# Substitutions in a helical minibinder against a DUF5675 domain-containing protein

The binder covered a surface made mostly of β-strands on a DUF5675 domain-containing protein from Cytophagales. Hydrophobic side chains lay on these strands alongside polar and charged ones, and the adjoining loops carried acidic residues. The 70-residue minibinder met this surface with its first two helices and the loop between them.

Target sequence: MNSLVLIRTHFEEKQTLGQLFVLNDQADELFSCFTLELPWKDNEQFVSCIPAGRYKVVPRNSEKYGDHLHILGVPDRSLILIHEANFYFELLGCICIGRKQLDINGDSLKDVTSSVATKNKLLSFITQPTEISIS

Starting binder sequence: DRDDHLSREVREFAFAALRLLETGRMTADQVRERFAQYVPIHLTSEQEKRDALAIFEELVQELLSRLAAQ

A model of the two together, with the target as the first chain:
Amino acid sequence: MNSLVLIRTHFEEKQTLGQLFVLNDQADELFSCFTLELPWKDNEQFVSCIPAGRYKVVPRNSEKYGDHLHILGVPDRSLILIHEANFYFELLGCICIGRKQLDINGDSLKDVTSSVATKNKLLSFITQPTEISIS
Amino acid sequence: DRDDHLSREVREFAFAALRLLETGRMTADQVRERFAQYVPIHLTSEQEKRDALAIFEELVQELLSRLAAQ
Repeated sequence: MNSLVLIRTHFEEKQTLGQLFVLNDQADELFSCFTLELPWKDNEQFVSCIPAGRYKVVPRNSEKYGDHLHILGVPDRSLILIHEANFYFELLGCICIGRKQLDINGDSLKDVTSSVATKNKLLSFITQPTEISIS
Repeated sequence: DRDDHLSREVREFAFAALRLLETGRMTADQVRERFAQYVPIHLTSEQEKRDALAIFEELVQELLSRLAAQ
């Protein structure tokens, strides 16, 4: 069973940057991509990334995002997703993913690129419920 | 022998952190600190914690040696 590991690498005033890994049962890396989240603000709804910890993750589908991933059991939060987006201001506590971390809108903050394609590739490895470790 | 005893979660974190070191996303000191913070979350035995830290340090040293030889 494949699992997810997110390691946050940069903690900025307006955003958190990280790298997400897909590992197999032997802890071999099958895929990796970059992440963007909101900053840590004491787990406050809508403005904070979620606490470090280990969470169940399930495939989910919605009209807005199509196929994506749903992180379950986050204290005091609901609908924490891994979905496509490019910029921190699109997020209300979810995690977005991309191929690269680059400033693409000129605000001197790194964004994530190719988010839809990256999500689709990630989902090719995560086809059933699993877990994510976030730190 | 002791490598077989590390939980899947600890091994997964260790290898992800080593990948960040290998690609220059974190320094050796950064990955050491992050691993030391991670271990108590998943291990409660003091011996298991010491073993995990020692194993991780060996992996860091092996990686650094390999990179220096290139």

Each step made one substitution in the incumbent, meaning the best design up to that point, and was ranked against it. All structures and outcomes described here were computed with a structural model, so they are plausible predictions that have not been checked by measurement.

## 1. Arg8Ile

Arg8, in the binder's first helix, formed a salt bridge with target Asp25 and a hydrogen bond to the backbone of target Met1. With isoleucine in its place, the design ranked worse, and arginine was kept. The variant could not be placed reliably on the target, so its contacts were unknown. A short hydrocarbon side chain can make neither polar interaction, and the missing positive charge beside Asp25 was the likely cost.

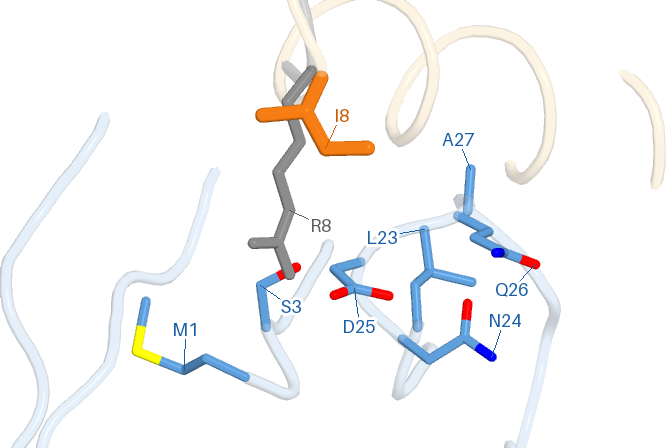
Arg8Ile is shown near target Met1, Ser3 and Asp25, with the old side chain in gray, the new one in orange and the target's residues in blue. Each close-up shows one of several predicted models, with close polar atoms joined by dashes; the text counts only contacts that most of the models share.

## 2. Leu20Asn

Leu20Asn put a polar amide further along the first helix, where leucine rested against target Ile7, Thr9, Gln19 and Phe21. The substitution was predicted to be strongly deleterious and was dropped. No dependable bound arrangement emerged. Asparagine is close to leucine in size, but its amide would probably have given up water without finding good partners beside Ile7 and Phe21.

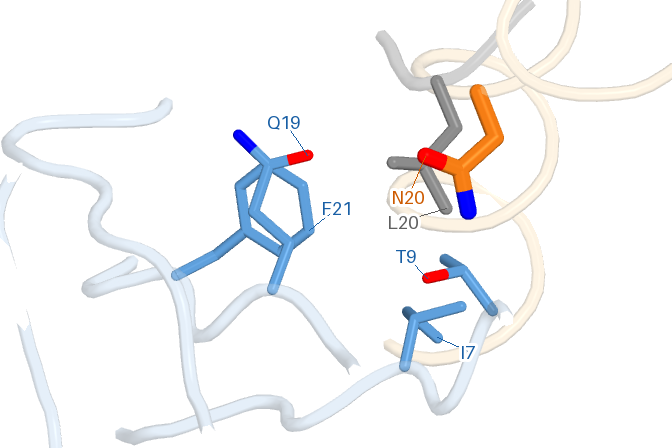
Leu20Asn is shown with target Ile7, Thr9, Gln19 and Phe21.

## 3. His42Ala

His42, in the binder's second helix, had no persistent contact with the target and was shortened to alanine. The variant ranked far better and became the incumbent.

Ala42 made no lasting contact either, but the interface shifted elsewhere. Binder Phe13 gained contact with target Val5, and binder Arg34 with target Ile7 and Phe11, while binder Ala16 and Leu20 lost touch with target Ile7 and Thr9, respectively. Direct contacts at position 42 did not explain the gain. Removing the ring may have let the helices settle better on the strands, and alanine's preference for helices may also have helped.

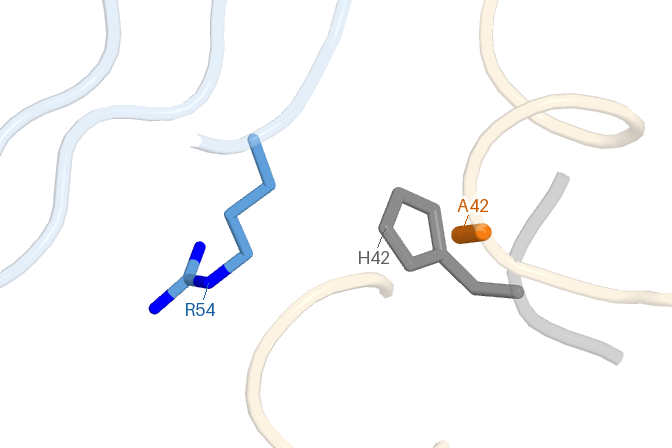
His42Ala is shown with target Arg54.

## 4. Arg34Lys

This step exchanged one basic residue for another in the second helix. Binder Arg34 lay against target Ile7 and Phe11 and hydrogen-bonded to the backbone of target Arg8 and Ser135. Computed binding went down with lysine, leaving the incumbent unchanged.

Lys34 kept the backbone hydrogen bonds and the Ile7 contact, but leaned on Ser135 instead of Phe11. Elsewhere, binder Arg8 added a close contact with target Asp25. Charge alone was apparently insufficient at position 34, perhaps because arginine's flat guanidinium group offers an aromatic ring more surface than lysine's amine does.

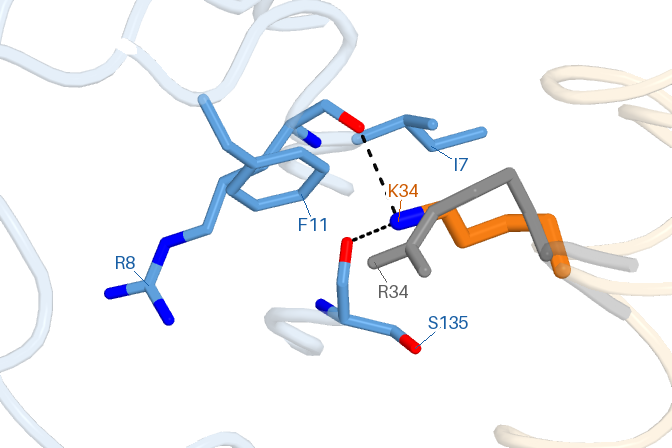
Arg34Lys is shown among target Ile7, Arg8, Phe11 and Ser135.

## 5. Glu12Leu

Glu12Leu removed a first-helix carboxylate that formed a hydrogen bond with target Ser3 and a salt bridge with target Arg54; the glutamate also touched target Leu23. The resulting design was predicted to bind much more tightly, and the substitution was carried forward with His42Ala.

Leu12 nestled against target Leu23 and Ala27, and binder Arg8 took up a hydrogen bond to Ser3. Covering this nonpolar patch with leucine was probably worth more than the lost polar bonds, which had to offset the cost of partly burying a charge.

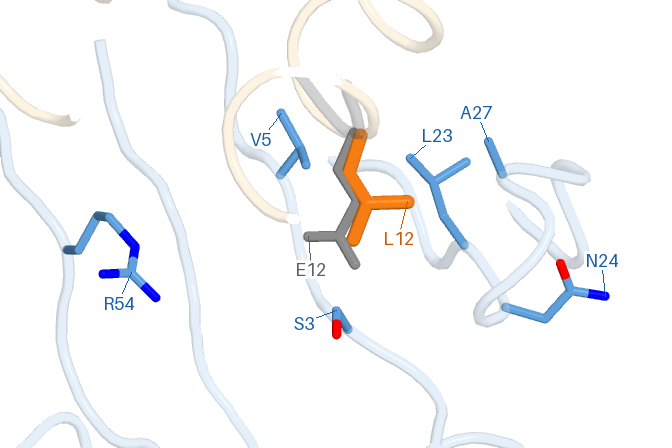
Glu12Leu is shown with target Ser3, Leu23, Ala27 and Arg54.

## 6. Leu20Trp

Binder Leu20, which now contacted target Ile7, Gln19 and Phe21, was enlarged to tryptophan. Computed binding fell sharply, so leucine stayed. The model gave no trustworthy placement for the variant. The indole was probably too large for the space over the strands, which, together with the asparagine result, suggested a requirement for both moderate size and nonpolar character.

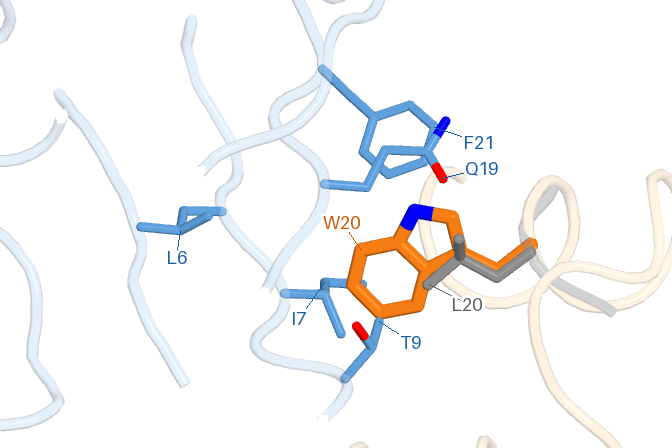
Leu20Trp is overlaid on the earlier design's pose, beside target Ile7, Thr9, Gln19 and Phe21.

## 7. Met26Lys

In the loop between the binder's first two helices, Met26 leaned on target Thr9. Replacing it with lysine gave a design that ranked far worse and was set aside. Its position on the target was uncertain. Both side chains are long and flexible, so the likely difficulty was a charged tip in a place better suited to methionine's nonpolar thioether, although an effect on the loop's own shape was also possible.

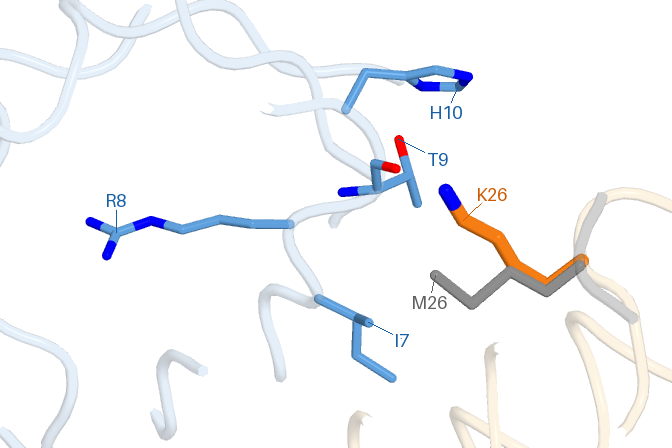
Met26Lys is superimposed on the earlier design's pose, near target Ile7, Arg8, Thr9 and His10.

## 8. Glu9Pro

Glu9Pro introduced proline early in the first helix. The glutamate lay against target Arg54 and formed a salt bridge with it, while also sitting near the like charge of target Glu131. The substitution was predicted to be beneficial and joined His42Ala + Glu12Leu in the incumbent.

Pro9 remained in contact with Arg54, and binder Ile41 now reached that residue too. Relief of repulsion from Glu131 may have outweighed the loss of the salt bridge. Proline is also generally tolerated better near the start of a helix than in its middle.

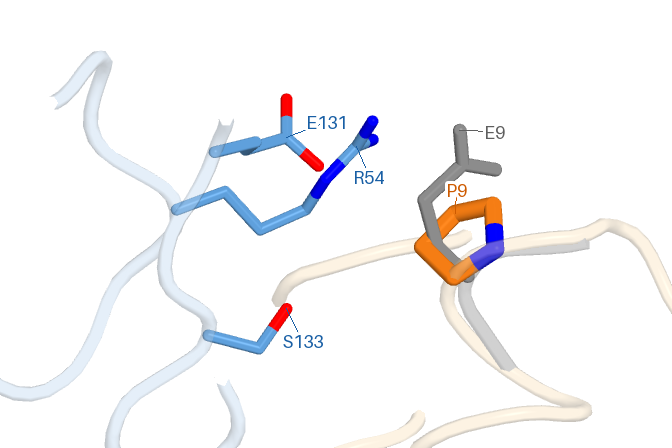
Glu9Pro is shown with target Arg54, Glu131 and Ser133.

## 9. Tyr38His

Histidine replaced Tyr38 of the second helix, which in the incumbent lay across target Arg54, Ser133 and Ser135 and hydrogen-bonded to Ser133. This variant was predicted to bind much more weakly and was not retained. His38 made only a hydrogen bond to Ser135, and binder Ile41 lost its contact with Arg54. The smaller ring seemed unable to cover the same surface or to reach Ser133.

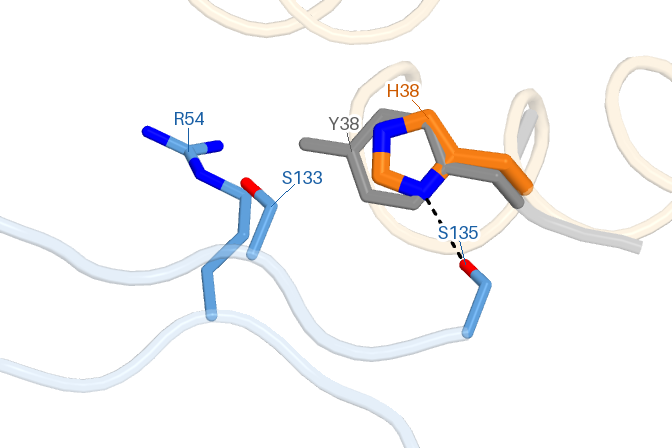
Tyr38His is shown against target Arg54, Ser133 and Ser135.

## 10. Gln37Asn

Gln37Asn shortened a second-helix side chain that only grazed target Ser135. The change was predicted to be neutral, and the incumbent stood. Asn37 had the same marginal contact, suggesting that the reach of this amide mattered little.

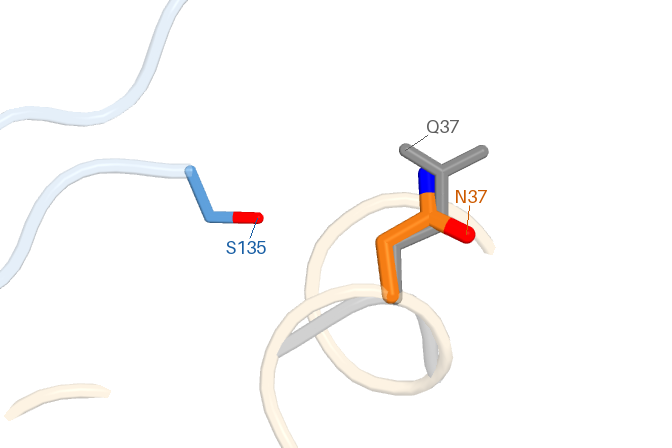
Gln37Asn is shown beside target Ser135.

## 11. Ala16Phe

Ala16, in the binder's first helix, sat against target Val5 and Phe21, and this step extended its methyl group with a phenyl ring. The design ranked far worse, and alanine was retained. No bound arrangement could be assigned with confidence. Although the surroundings were hydrophobic, the helix probably lay too close to the strands here to admit a ring without being pushed away.

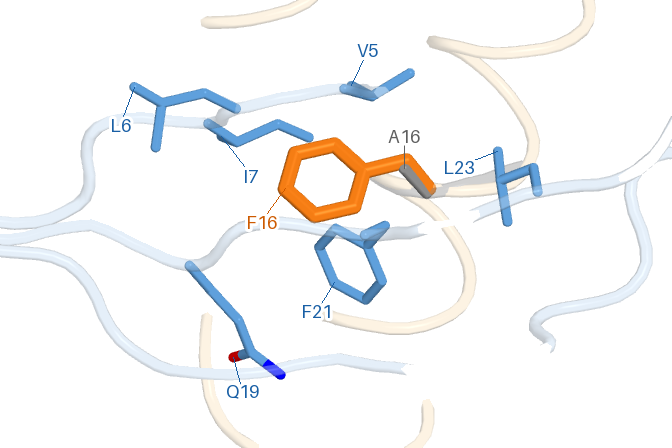
Ala16Phe is overlaid on the earlier design's pose, among target Val5, Ile7, Phe21 and Leu23.

## 12. Leu20Val

Leu20Val placed a smaller aliphatic residue where the binder's leucine met target Ile7, Gln19 and Phe21. Predicted binding was weaker, so the incumbent kept leucine.

Val20 still touched Ile7 and Phe21 but no longer reached Gln19. Binder Arg34 also lost contact with Ile7 while gaining a backbone hydrogen bond with target Ser135. Valine likely supplied suitable chemistry with too little reach, consistent with a milder penalty than those of asparagine and tryptophan.

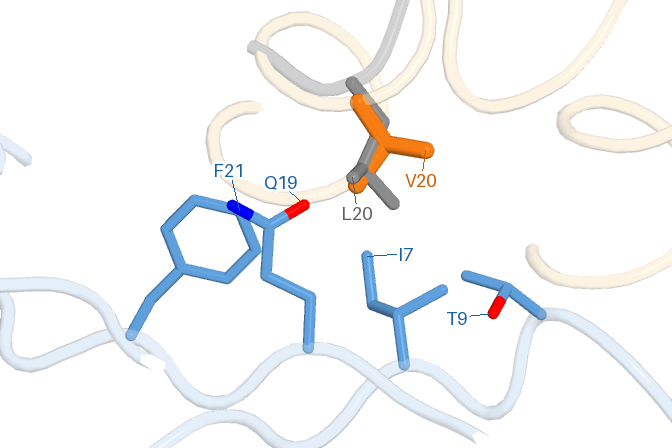
Leu20Val is shown with target Ile7, Thr9, Gln19 and Phe21.

## 13. Arg8Lys

Lysine was substituted for binder Arg8, which paired with target Asp25 and hydrogen-bonded to target Ser3 and the Met1 backbone. Computed binding was essentially unchanged, and arginine remained in the incumbent. Lys8 preserved only the salt bridge. Set beside the isoleucine result, this implied that the positive charge mattered more here than the additional hydrogen bonds.

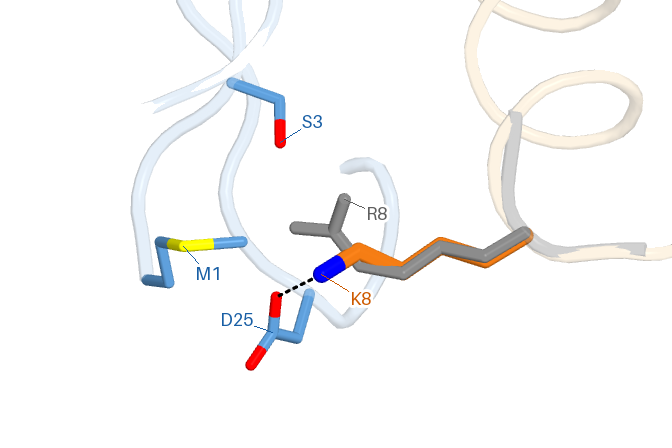
Arg8Lys is shown near target Met1, Ser3 and Asp25.

## 14. Ala42Tyr

Binder Ala42, by now in glancing contact with target Arg54, was changed to tyrosine. The substitution was predicted to be strongly deleterious and was discarded.

Tyr42 made fuller contact with Arg54, and binder Arg34 gained a hydrogen bond to target Ser135. However, binder Phe13 parted from target Val5, and Arg34 from target Ile7 and Phe11. These were the same contacts that had appeared with His42Ala, supporting the inference that a bulky ring at position 42 kept other parts of the binder from seating closely.

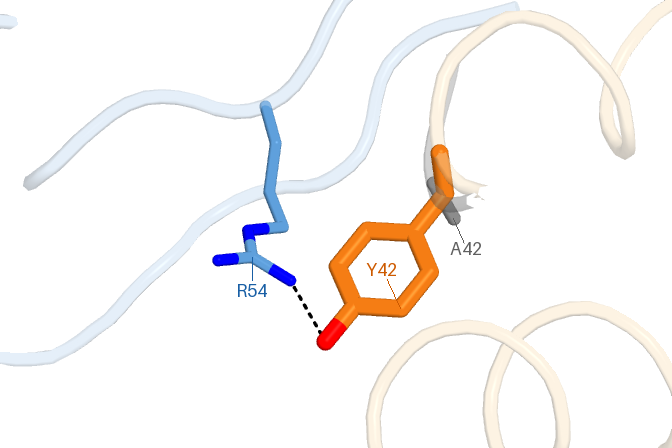
Ala42Tyr is shown with target Arg54.

## 15. Gln37Ile

Gln37Ile put a branched hydrophobic residue in place of the binder glutamine that brushed target Ser135. The variant ranked about level with the incumbent and did not displace it. Ile37 likewise only skimmed Ser135, while binder Arg34 gained a backbone hydrogen bond with that residue. Since neither asparagine nor isoleucine moved the ranking, position 37 probably contributed little to the interface.

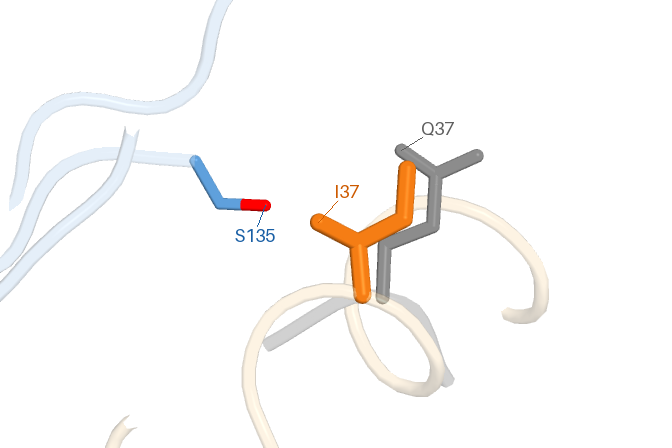
Gln37Ile is shown beside target Ser135.

## 16. Tyr38Asn

Tyr38Asn substituted a small amide for the binder ring that spanned target Arg54, Ser133 and Ser135 and hydrogen-bonded to Ser133. Computed binding went down steeply, and tyrosine was kept.

Like histidine, Asn38 offered only a hydrogen bond to Ser135. Binder Phe13, Arg34 and Ile41 also lost contact with target Val5, Ile7 and Ala52, respectively. Both variants suggested that a polar bond could not stand in for tyrosine's length and broad face, although neither separated the role of the ring from that of its hydroxyl.

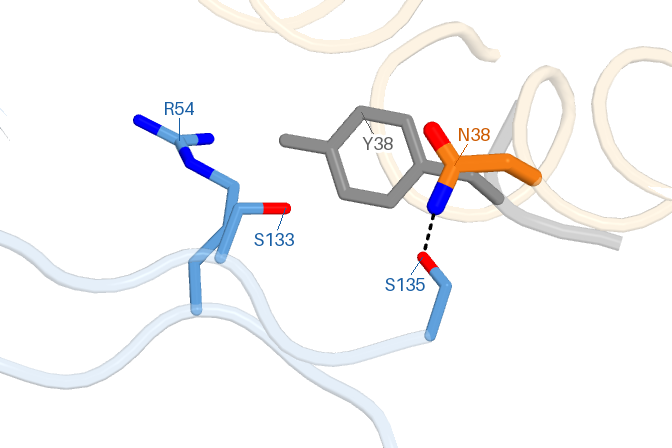
Tyr38Asn is shown against target Arg54, Ser133 and Ser135.

## The final design and what the predictions favored

The best design overall was Glu9Pro + Glu12Leu + His42Ala. It ranked far better than the starting design, and its interface was predicted with confidence.

Final binder sequence: DRDDHLSRPVRLFAFAALRLLETGRMTADQVRERFAQYVPIALTSEQEKRDALAIFEELVQELLSRLAAQ

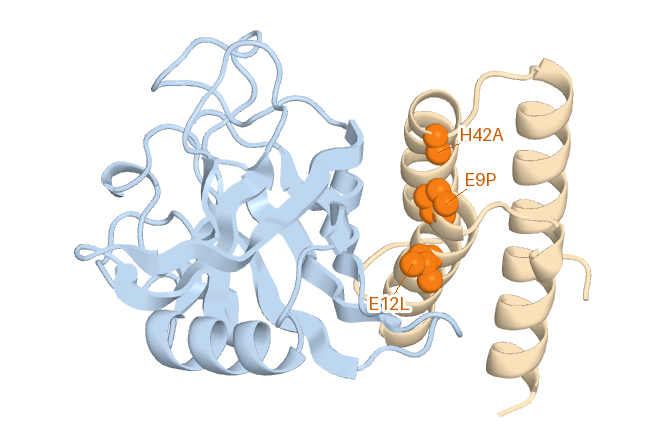
The whole final complex is shown with the target in pale blue, the binder in pale orange and the side chains of Glu9Pro + Glu12Leu + His42Ala as orange spheres.

The predictions favored a closely fitted nonpolar face on the first helix, covering target Val5, Ile7, Phe21, Leu23 and Ala27. This meant leucine at binder positions 12 and 20 and a small residue at 16, with methionine preferred to lysine at loop position 26. Binder Phe13 and Phe15 completed the face but were not varied. At its edges, the model favored a positive charge at binder position 8 beside target Asp25, and proline over glutamate at position 9 near target Glu131.

On the second helix, the predictions favored arginine at 34, combining backbone hydrogen bonds with contact to target Ile7 and Phe11, and tyrosine at 38 across target Arg54, Ser133 and Ser135. Position 42 did best as alanine, whereas position 37 accepted both polar and nonpolar residues. The features to avoid, according to the model, were large rings at binder positions 16, 20 and 42, charged or strongly polar side chains at 12, 20 and 26, loss of the charge at 8, and smaller replacements for Leu20, Arg34 or Tyr38.